# Nanobody variants against an AAC(3)-I family acetyltransferase

The target is a bacterial AAC(3)-I family aminoglycoside N-acetyltransferase.

Target sequence: MAADIRRLAAGDLPLMRDLNRLFAAVFDDHQSYGSAVPPDGWLEDLLGQEHVIALVALVDGEVKGGLVAYELMKFEQARREIYIYDLAVDGAYRRRGMATALIEQLRQIAHERGVWVVYVQADYGDDPAVALYTKLGSREDVMHFDITP

Starting nanobody, numbered sequentially along its chain: DVQLVESGGGLVQPGGSLRLSCAASGRTSSLDTMGWFRQAPGKEREFIGAINLYYDMRYYAVSEKGRFTISRDNSKNTLYLQMNSLRPEDTAVYYCAATSSSIGMYLAEKYDYWGQGTLVTVSS

In silico complex, binder last:
């Protein structure tokens, strides 16, 4: 069965909410994705931003995968980059190339915008994610720190 | 080797519809991706969309707004491009292409096999 990749716009709130539910389920993180659901106006504003890219993979009109990415203007050269923040695929649809397809659609957007790099992070031990990103790109090891404001 | 033959091109009025076909033959079992491109006079080939044959995933050009639909018939090794609401700007030679990878499927240089093209003219 064919699946379609779609970029969400401000009018696609139901699909964005479906995507957040998918993230919650796949990441097992209902606190982040469910405890303080954003109002419609917040999501509408978010999806209206050019630098915010939300993609979904639709199977029979239902969200079975997606990603949210952010474009960054850079300061050290007149160039842009894109960071993939969240990426998830419904468990029943894994190992069917859906994550690759989502990233390839994002790479098309990046290419058309003249973006010089698309980057993403994975946890150690997340072997499926590491294998996918290794296939598509080059690995660099870095440390992540949270600093309370 | 793989041979690709497009058909279905022709003259159509603005607002009309046309369905292009691409018949694939030869060693098609090695293919992973088939796609559609077009080239208007004096312009570079433009990606329209593609389908991953193994994962059954469809991709469309970022600029495409849902007027074109890619489908296929595996029993006949045939790829289709349904084009609706045609405009004079859609006038171009339309090409079917195929390759053994979905990585970079929006880039013409990633495709190993090409048809000879079929002309679509949208006349106002």
């Amino acid at each position: 069965m064919a699946a379609d990749i779609r970029r969400l716009a401000a009018g696609d709130l139901p699909l964005m909410r479906d995507l957040n539910r998918l993230f919650a389920a796949v990441f097992d993180d209902h606190q982040s994705y469910g405890s303080a659901v954003p109002p419609d106006g917040w999501l509408e504003d978010l999806l209206g931003q050019e630098h915010v890219i939300a993609l979904v993979a639709l199977v029979d009109g239902e969200v079975k995968g997606g990603l949210v990415a952010y474009e960054l203007m850079k300061f050290e050269q007149a160039r842009r980059e894109i960071y993939i923040y969240d990426l998830a695929v419904d468990g029943a649809y894994r190992r069917r190339g859906m994550a690759t397809a989502l990233i390839e659609q994002l790479r098309q957007i990046a290419h058309e915008r003249g973006v010089w790099v698309v980057y993403v992070q994975a946890d150690y031990g997340d072997d499926p994610a590491v294998a996918l990103y290794t296939k598509l790109g080059s690995r660099e090891d870095v440390m992540h720190f949270d600093i309370t404001p | 080797d793989v041979q690709l033959v497009e058909s279905g091109g022709g003259l159509v009025q603005p607002g009309g519809s046309l369905r292009l076909s691409c018949a694939a033959s030869g060693r098609t079992s090695s293919l992973d991706t088939m796609g559609w491109f077009r080239q208007a006079p004096g312009k570079e080939r433009e990606f329209i969309g593609a389908i991953n044959l193994y994962y059954d995933m469809r991709y469309y050009a970022v600029s495409e707004k849902g007027r074109f639909t890619i489908s296929r018939d595996n029993s006949k090794n045939t790829l289709y491009l349904q084009m609706n609401s045609l405009r004079p700007e859609d006038t171009a030679v339309y090409y079917c292409a195929a390759t053994s990878s979905s990585i970079g499927m929006y880039l013409a240089e990633k495709y190993d096999y090409w048809g000879q093209g079929t002309l679509v003219t949208v006349s106002s």

Every structure and binding effect described here is predicted by computation rather than measured.

## 1. Y55D

Is the Y55D mutant predicted to strengthen or weaken binding relative to the starting design, our baseline?

Result: It is predicted to weaken it. In the baseline, Y55 in the binder's CDR2 lies against target loop residues R96 and G97. With the much shorter aspartate, the binder cannot be placed reliably, so contacts cannot tell us whether size, shape or charge is responsible. Y55 stays.

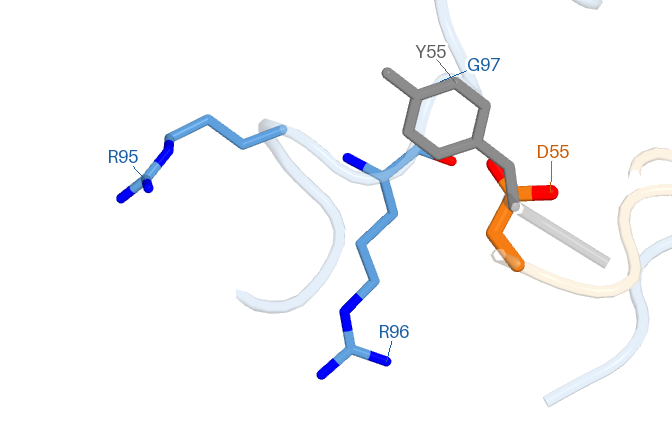
Y55D beside target R95, R96 and G97, with the old side chain in gray, the new one in orange and target residues in blue. In every panel, a dashed line is a polar contact in that particular model; the discussion ignores those that don't recur across predictions.

## 2. Y106T

True or false: the Y106T mutant is expected to outperform the baseline in binding the target.

Result: False, it is expected to underperform. Y106, in CDR3, rests against R107, Q108 and H111 on a target helix. The threonine mutant yields no trustworthy model of the complex. A small, branched side chain probably cannot span the surface that the ring covers, and the baseline keeps its tyrosine.

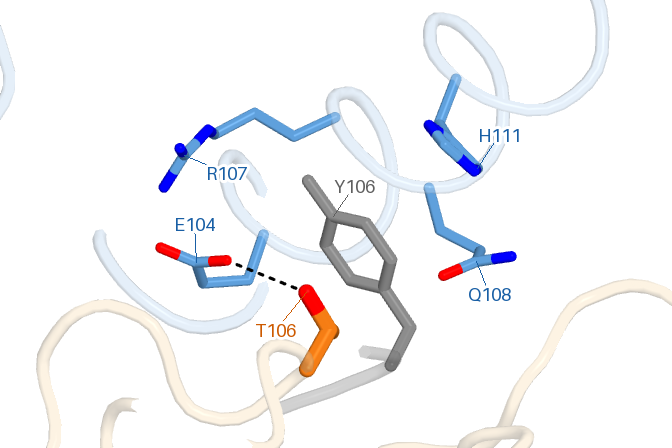
Y106T with target E104, R107, Q108 and H111.

## 3. Y59D

Does Y59D give this binder better predicted affinity than the baseline has?

Result: No, predicted affinity is poorer. Y59, in CDR2, touches A101 on the target helix, whereas the mutant has no dependable bound position. Alanine offers only a methyl group, so a charged carboxylate here would plausibly give up water without gaining a partner. The replacement is dropped.

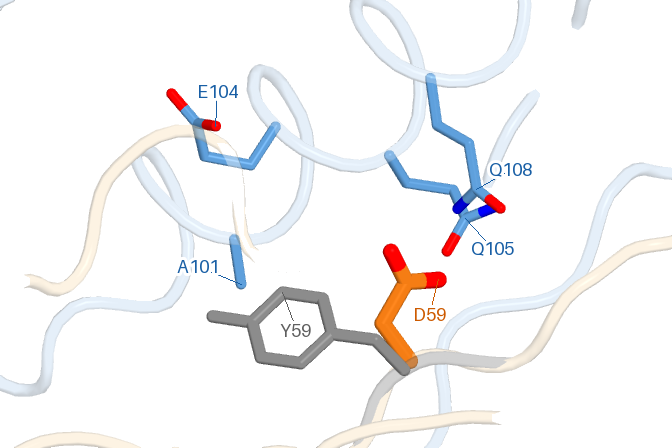
Y59D laid onto the baseline's pose, with target A101, E104, Q105 and Q108.

## 4. R58K

Should R58K go into the affinity-maturation round?

Result: No; it is predicted to undermine binding. R58, in CDR2, meets a target strand, forming a hydrogen bond between its backbone and that of A3, and a salt bridge with D4. Lysine keeps the positive charge, yet the mutant's placement is uncertain. This suggests that arginine's longer reach or its flat guanidinium group matters too.

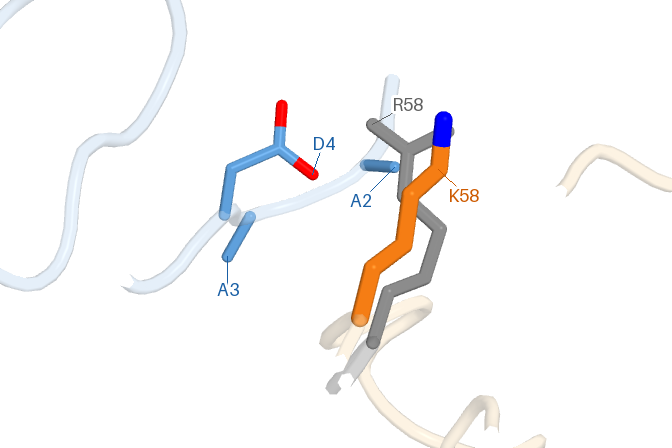
R58K next to target A2, A3 and D4.

## 5. M105N

Is the M105N mutant predicted to bind more strongly or more weakly than the baseline?

Result: Neither; predicted binding stays about the same. M105, in CDR3, leans on target E104, which the shorter, polar asparagine only grazes. Since that contact fades at no evident cost, it probably contributes little. The baseline keeps M105.

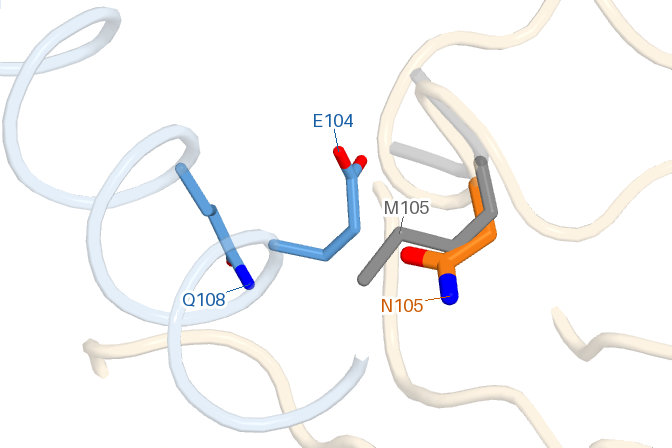
M105N with target E104 and Q108.

## 6. R58Q

True or false: the R58Q mutant would beat the baseline in modelled binding.

Result: False, it is modelled to fall short. Glutamine is polar but neutral, so it cannot reproduce the salt bridge from binder R58 to target D4. No convincing complex emerges to show what becomes of the backbone bond to target A3. Taken with lysine, this suggests that neither charge nor polarity alone is enough, and arginine remains.

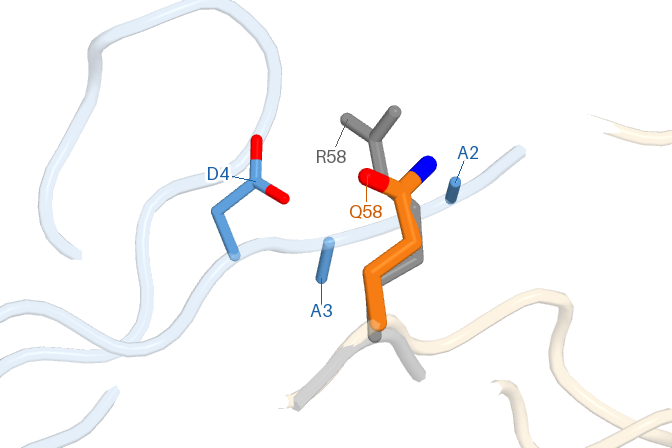
R58Q laid onto the baseline's pose, with target A2, A3 and D4.

## 7. Y59W

Does Y59W improve on the baseline's computed affinity?

Result: Yes, computed affinity is far better. Where tyrosine touches only target A101, tryptophan reaches I5, A101 and Q105 and donates a hydrogen bond to the backbone of A101. The larger indole appears to bridge the target's strand and helix, with its ring NH fixing its orientation.

Other contacts shift as well. Binder Y55 gains a hydrogen bond to the backbone of target R95, and binder I103 settles against target E104. Binder M57 loses touch with target I5, and binder Y60 loses its backbone hydrogen bond to target Q105. This mutant becomes the baseline.

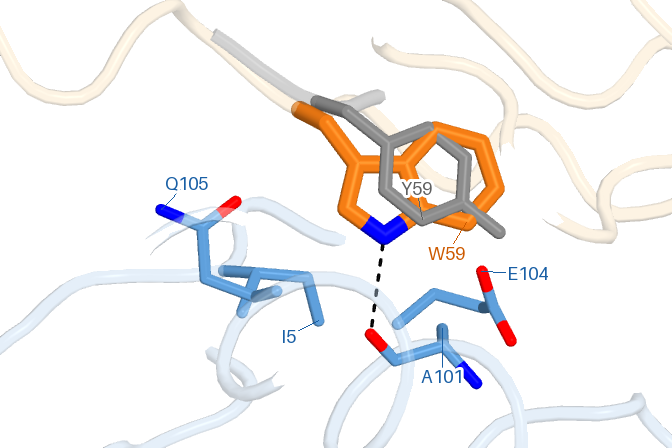
Y59W among target I5, A101, E104 and Q105.

## 8. D56A

Does D56A belong in the affinity-maturation round?

Result: Yes; it is predicted to boost binding. Both residues at this CDR2 position sit against target A2 and form a main-chain hydrogen bond with target A3. The only contact change is the loss of the bond from binder Y55 to target R95, so contacts do not explain the gain. One possibility is that alanine avoids the cost of partly burying a charge beside a nonpolar neighbor. The baseline now carries D56A and Y59W.

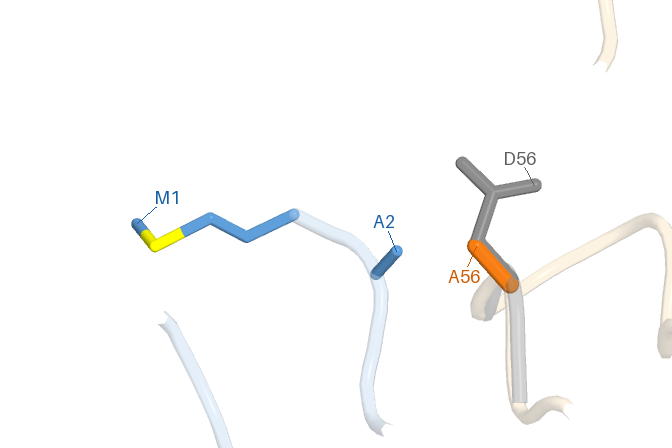
D56A beside target M1 and A2.

## 9. R58Y

Is R58Y expected to tighten or loosen binding to the target?

Result: It is expected to loosen it greatly. In the current baseline, R58 pairs its backbone with target A3 and I5 and forms the salt bridge with D4. Tyrosine preserves both backbone bonds and adds contact with target A2, but the salt bridge disappears, as does the contact of binder M57 with target R96. Extra packing seems a poor exchange for arginine's pairing with the carboxylate, so R58 stays.

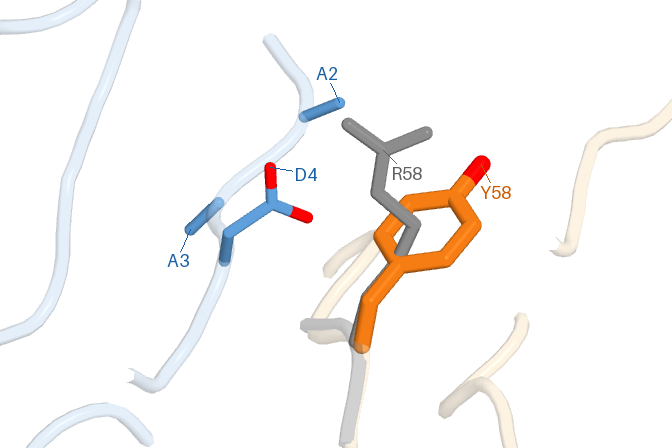
R58Y with target A2, A3 and D4.

## 10. I103S

True or false: the I103S mutant is predicted to bind better than the baseline.

Result: False, the two are predicted to tie. I103, in CDR3, presses on target E104, while serine merely brushes E104 and R107. Elsewhere, binder Y55 and W59 pick up contacts with target G97 and E104 respectively, and binder M57 parts from target R96. These shifts may cancel, or the isoleucine may simply add little. The baseline is unchanged.

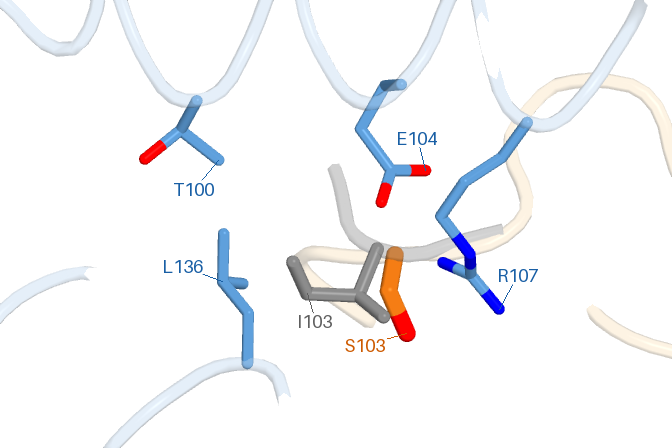
I103S near target T100, E104, R107 and L136.

## 11. A56S

Does A56S give better modelled affinity than the baseline has?

Result: No, modelled affinity is about equal. Serine, like alanine, touches target A2 and bonds through its backbone to target A3. Both are small and uncharged, which fits the idea that the original aspartate's charge or extra bulk is a liability. A56 is retained.

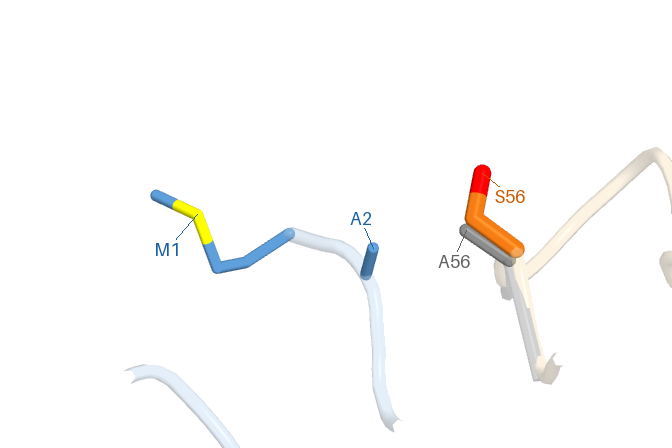
A56S beside target M1 and A2.

## 12. L107H

Should L107H be taken into affinity maturation?

Result: No; it is predicted to undermine binding severely. L107, in CDR3, lies against target H111, and so does the new histidine. The losses appear over in CDR2, where binder R58 loses its backbone bond to target I5, W59 loses contact with that same residue, and M57 leaves target R96. A flat, polar ring may seat differently from leucine and shift the whole binder. L107 stays.

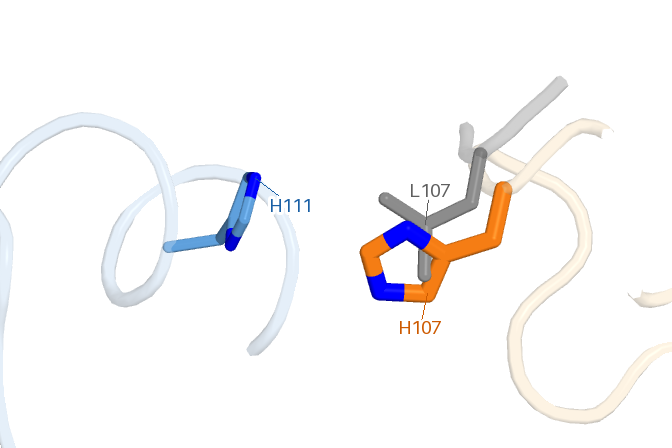
L107H with target H111.

## 13. Y55E

Is the Y55E mutant predicted to strengthen or weaken binding?

Result: It is predicted to strengthen it. In this baseline, Y55 rests against target R96 alone. Glutamate keeps that contact and adds a backbone hydrogen bond to R96. Its negative charge may suit the neighboring target arginines, although no salt bridge is seen.

Aspartate has the same charge and fares worse than tyrosine, so glutamate's extra methylene may matter. However, the two replacements are made on different baselines, which leaves that explanation open. Y55E joins D56A and Y59W in the baseline.

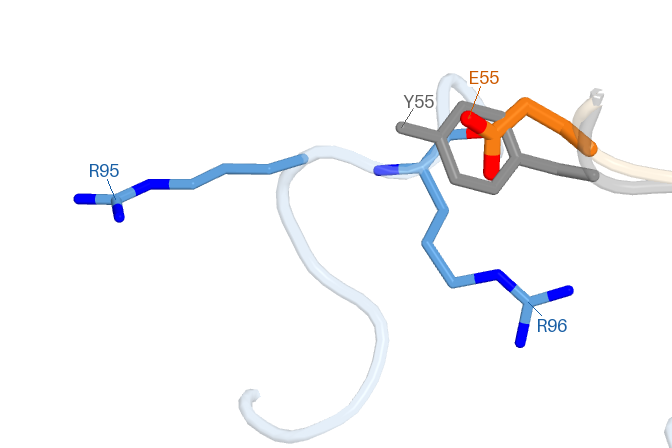
Y55E beside target R95 and R96.

## 14. Y106W

True or false: the Y106W mutant would surpass the baseline in computed binding.

Result: False, the computation puts them about level. Tryptophan retains tyrosine's contacts with target R107, Q108 and H111 and extends to E104. Set beside the threonine result, this suggests that the helix favors a broad aromatic side chain and that tyrosine is already large enough. Y106 remains.

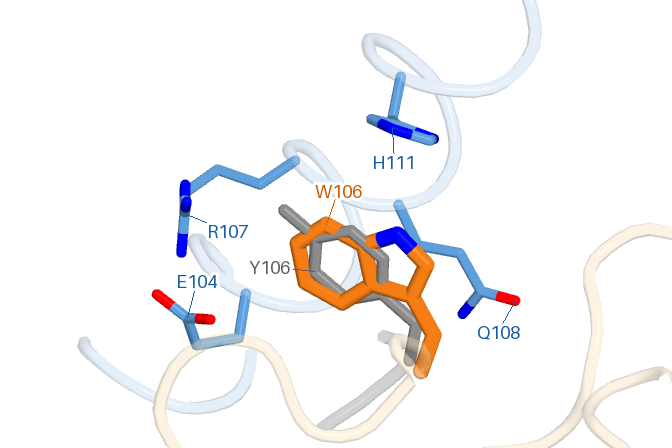
Y106W with target E104, R107, Q108 and H111.

## 15. W59Y

Does W59Y raise predicted affinity above the baseline's?

Result: No, predicted affinity is far poorer. Tyrosine touches only target A101, giving up tryptophan's contacts with I5 and Q105 and its hydrogen bond to the A101 backbone. Binder R58 also loses its backbone bond to target I5, and binder M57 its contact with target R96. Even with E55 and A56 present, the indole appears to help hold its CDR2 neighbors in place. W59 is kept.

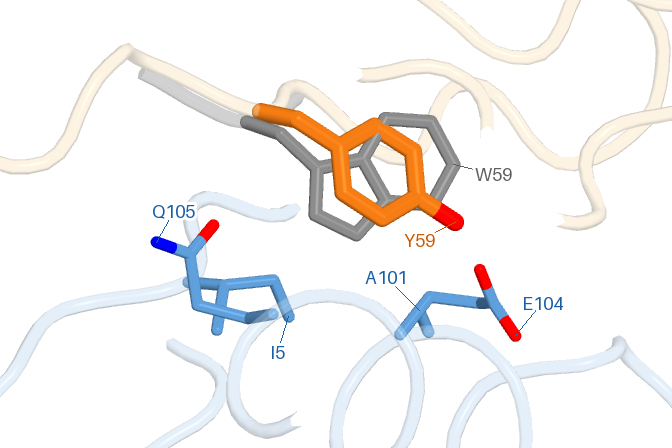
W59Y among target I5, A101, E104 and Q105.

## 16. S102D

Should S102D go into the affinity-maturation round?

Result: No; it is expected to damage binding badly. S102, in CDR3, scarcely reaches target E104, whereas aspartate forms a salt bridge with target K135. Binder I103 and M57 also gain contacts with target L136 and I5 respectively.

Against that, binder A56 leaves target A2, M57 leaves target R96, and R58 loses its backbone bond to target I5. The new charge pair may draw the binder away from its preferred fit along the strand. The baseline keeps S102.

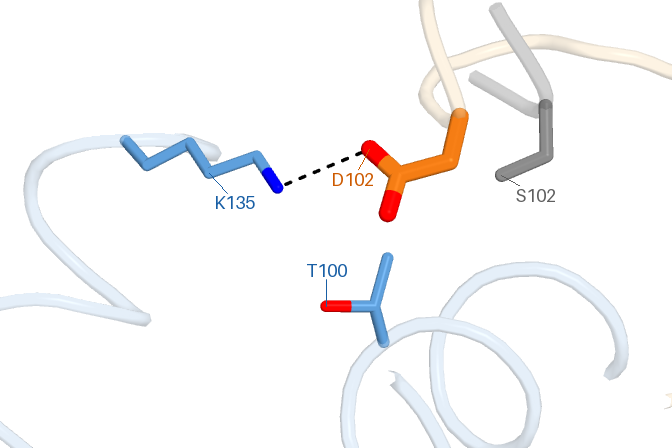
S102D with target T100 and K135.

## The best design and what the target wants

The best design carries Y55E, D56A and Y59W, all in CDR2. It is predicted to bind far better than the starting nanobody, and its interface is modelled with confidence.

Final sequence: DVQLVESGGGLVQPGGSLRLSCAASGRTSSLDTMGWFRQAPGKEREFIGAINLYEAMRWYAVSEKGRFTISRDNSKNTLYLQMNSLRPEDTAVYYCAATSSSIGMYLAEKYDYWGQGTLVTVSS

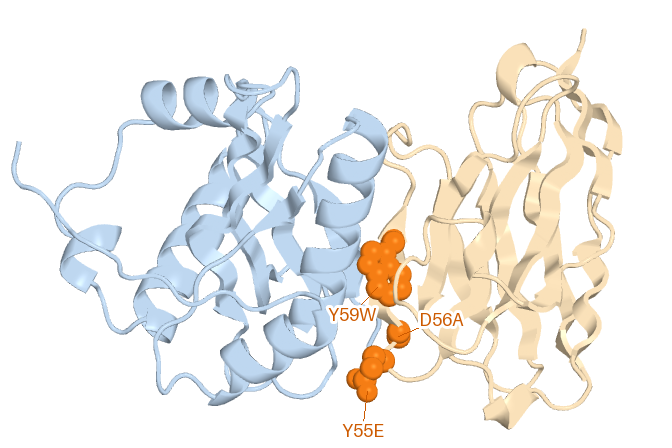
The whole final complex, with the target in pale blue, the binder in pale orange and the side chains changed by Y55E, D56A and Y59W as orange spheres.

The predictions favor a CDR2 that pairs its backbone with the target strand at A3 and I5. Two binder side chains stand out: tryptophan at 59, spanning strand and helix, and arginine at 58, paired with target D4. Position 56 does best small and neutral, as alanine or serine, and glutamate is the favored residue at 55, beside target R96.

Along the target helix, the predictions favor an aromatic ring at binder position 106 and leucine at 107, both meeting target H111. Binder positions 103 and 105 tolerate the smaller polar residues tried. Binder M57 and G104 and framework residues F47, Y60 and V62 also contact this helix, but their preferences are untested.

The replacements to avoid, on these predictions, are lysine, glutamine or tyrosine at 58, tyrosine or aspartate at 59, threonine at 106, histidine at 107, and aspartate at 55, 56 or 102. A new contact, even a salt bridge, appears to be a poor trade when it disturbs the fit of CDR2 against the target strand.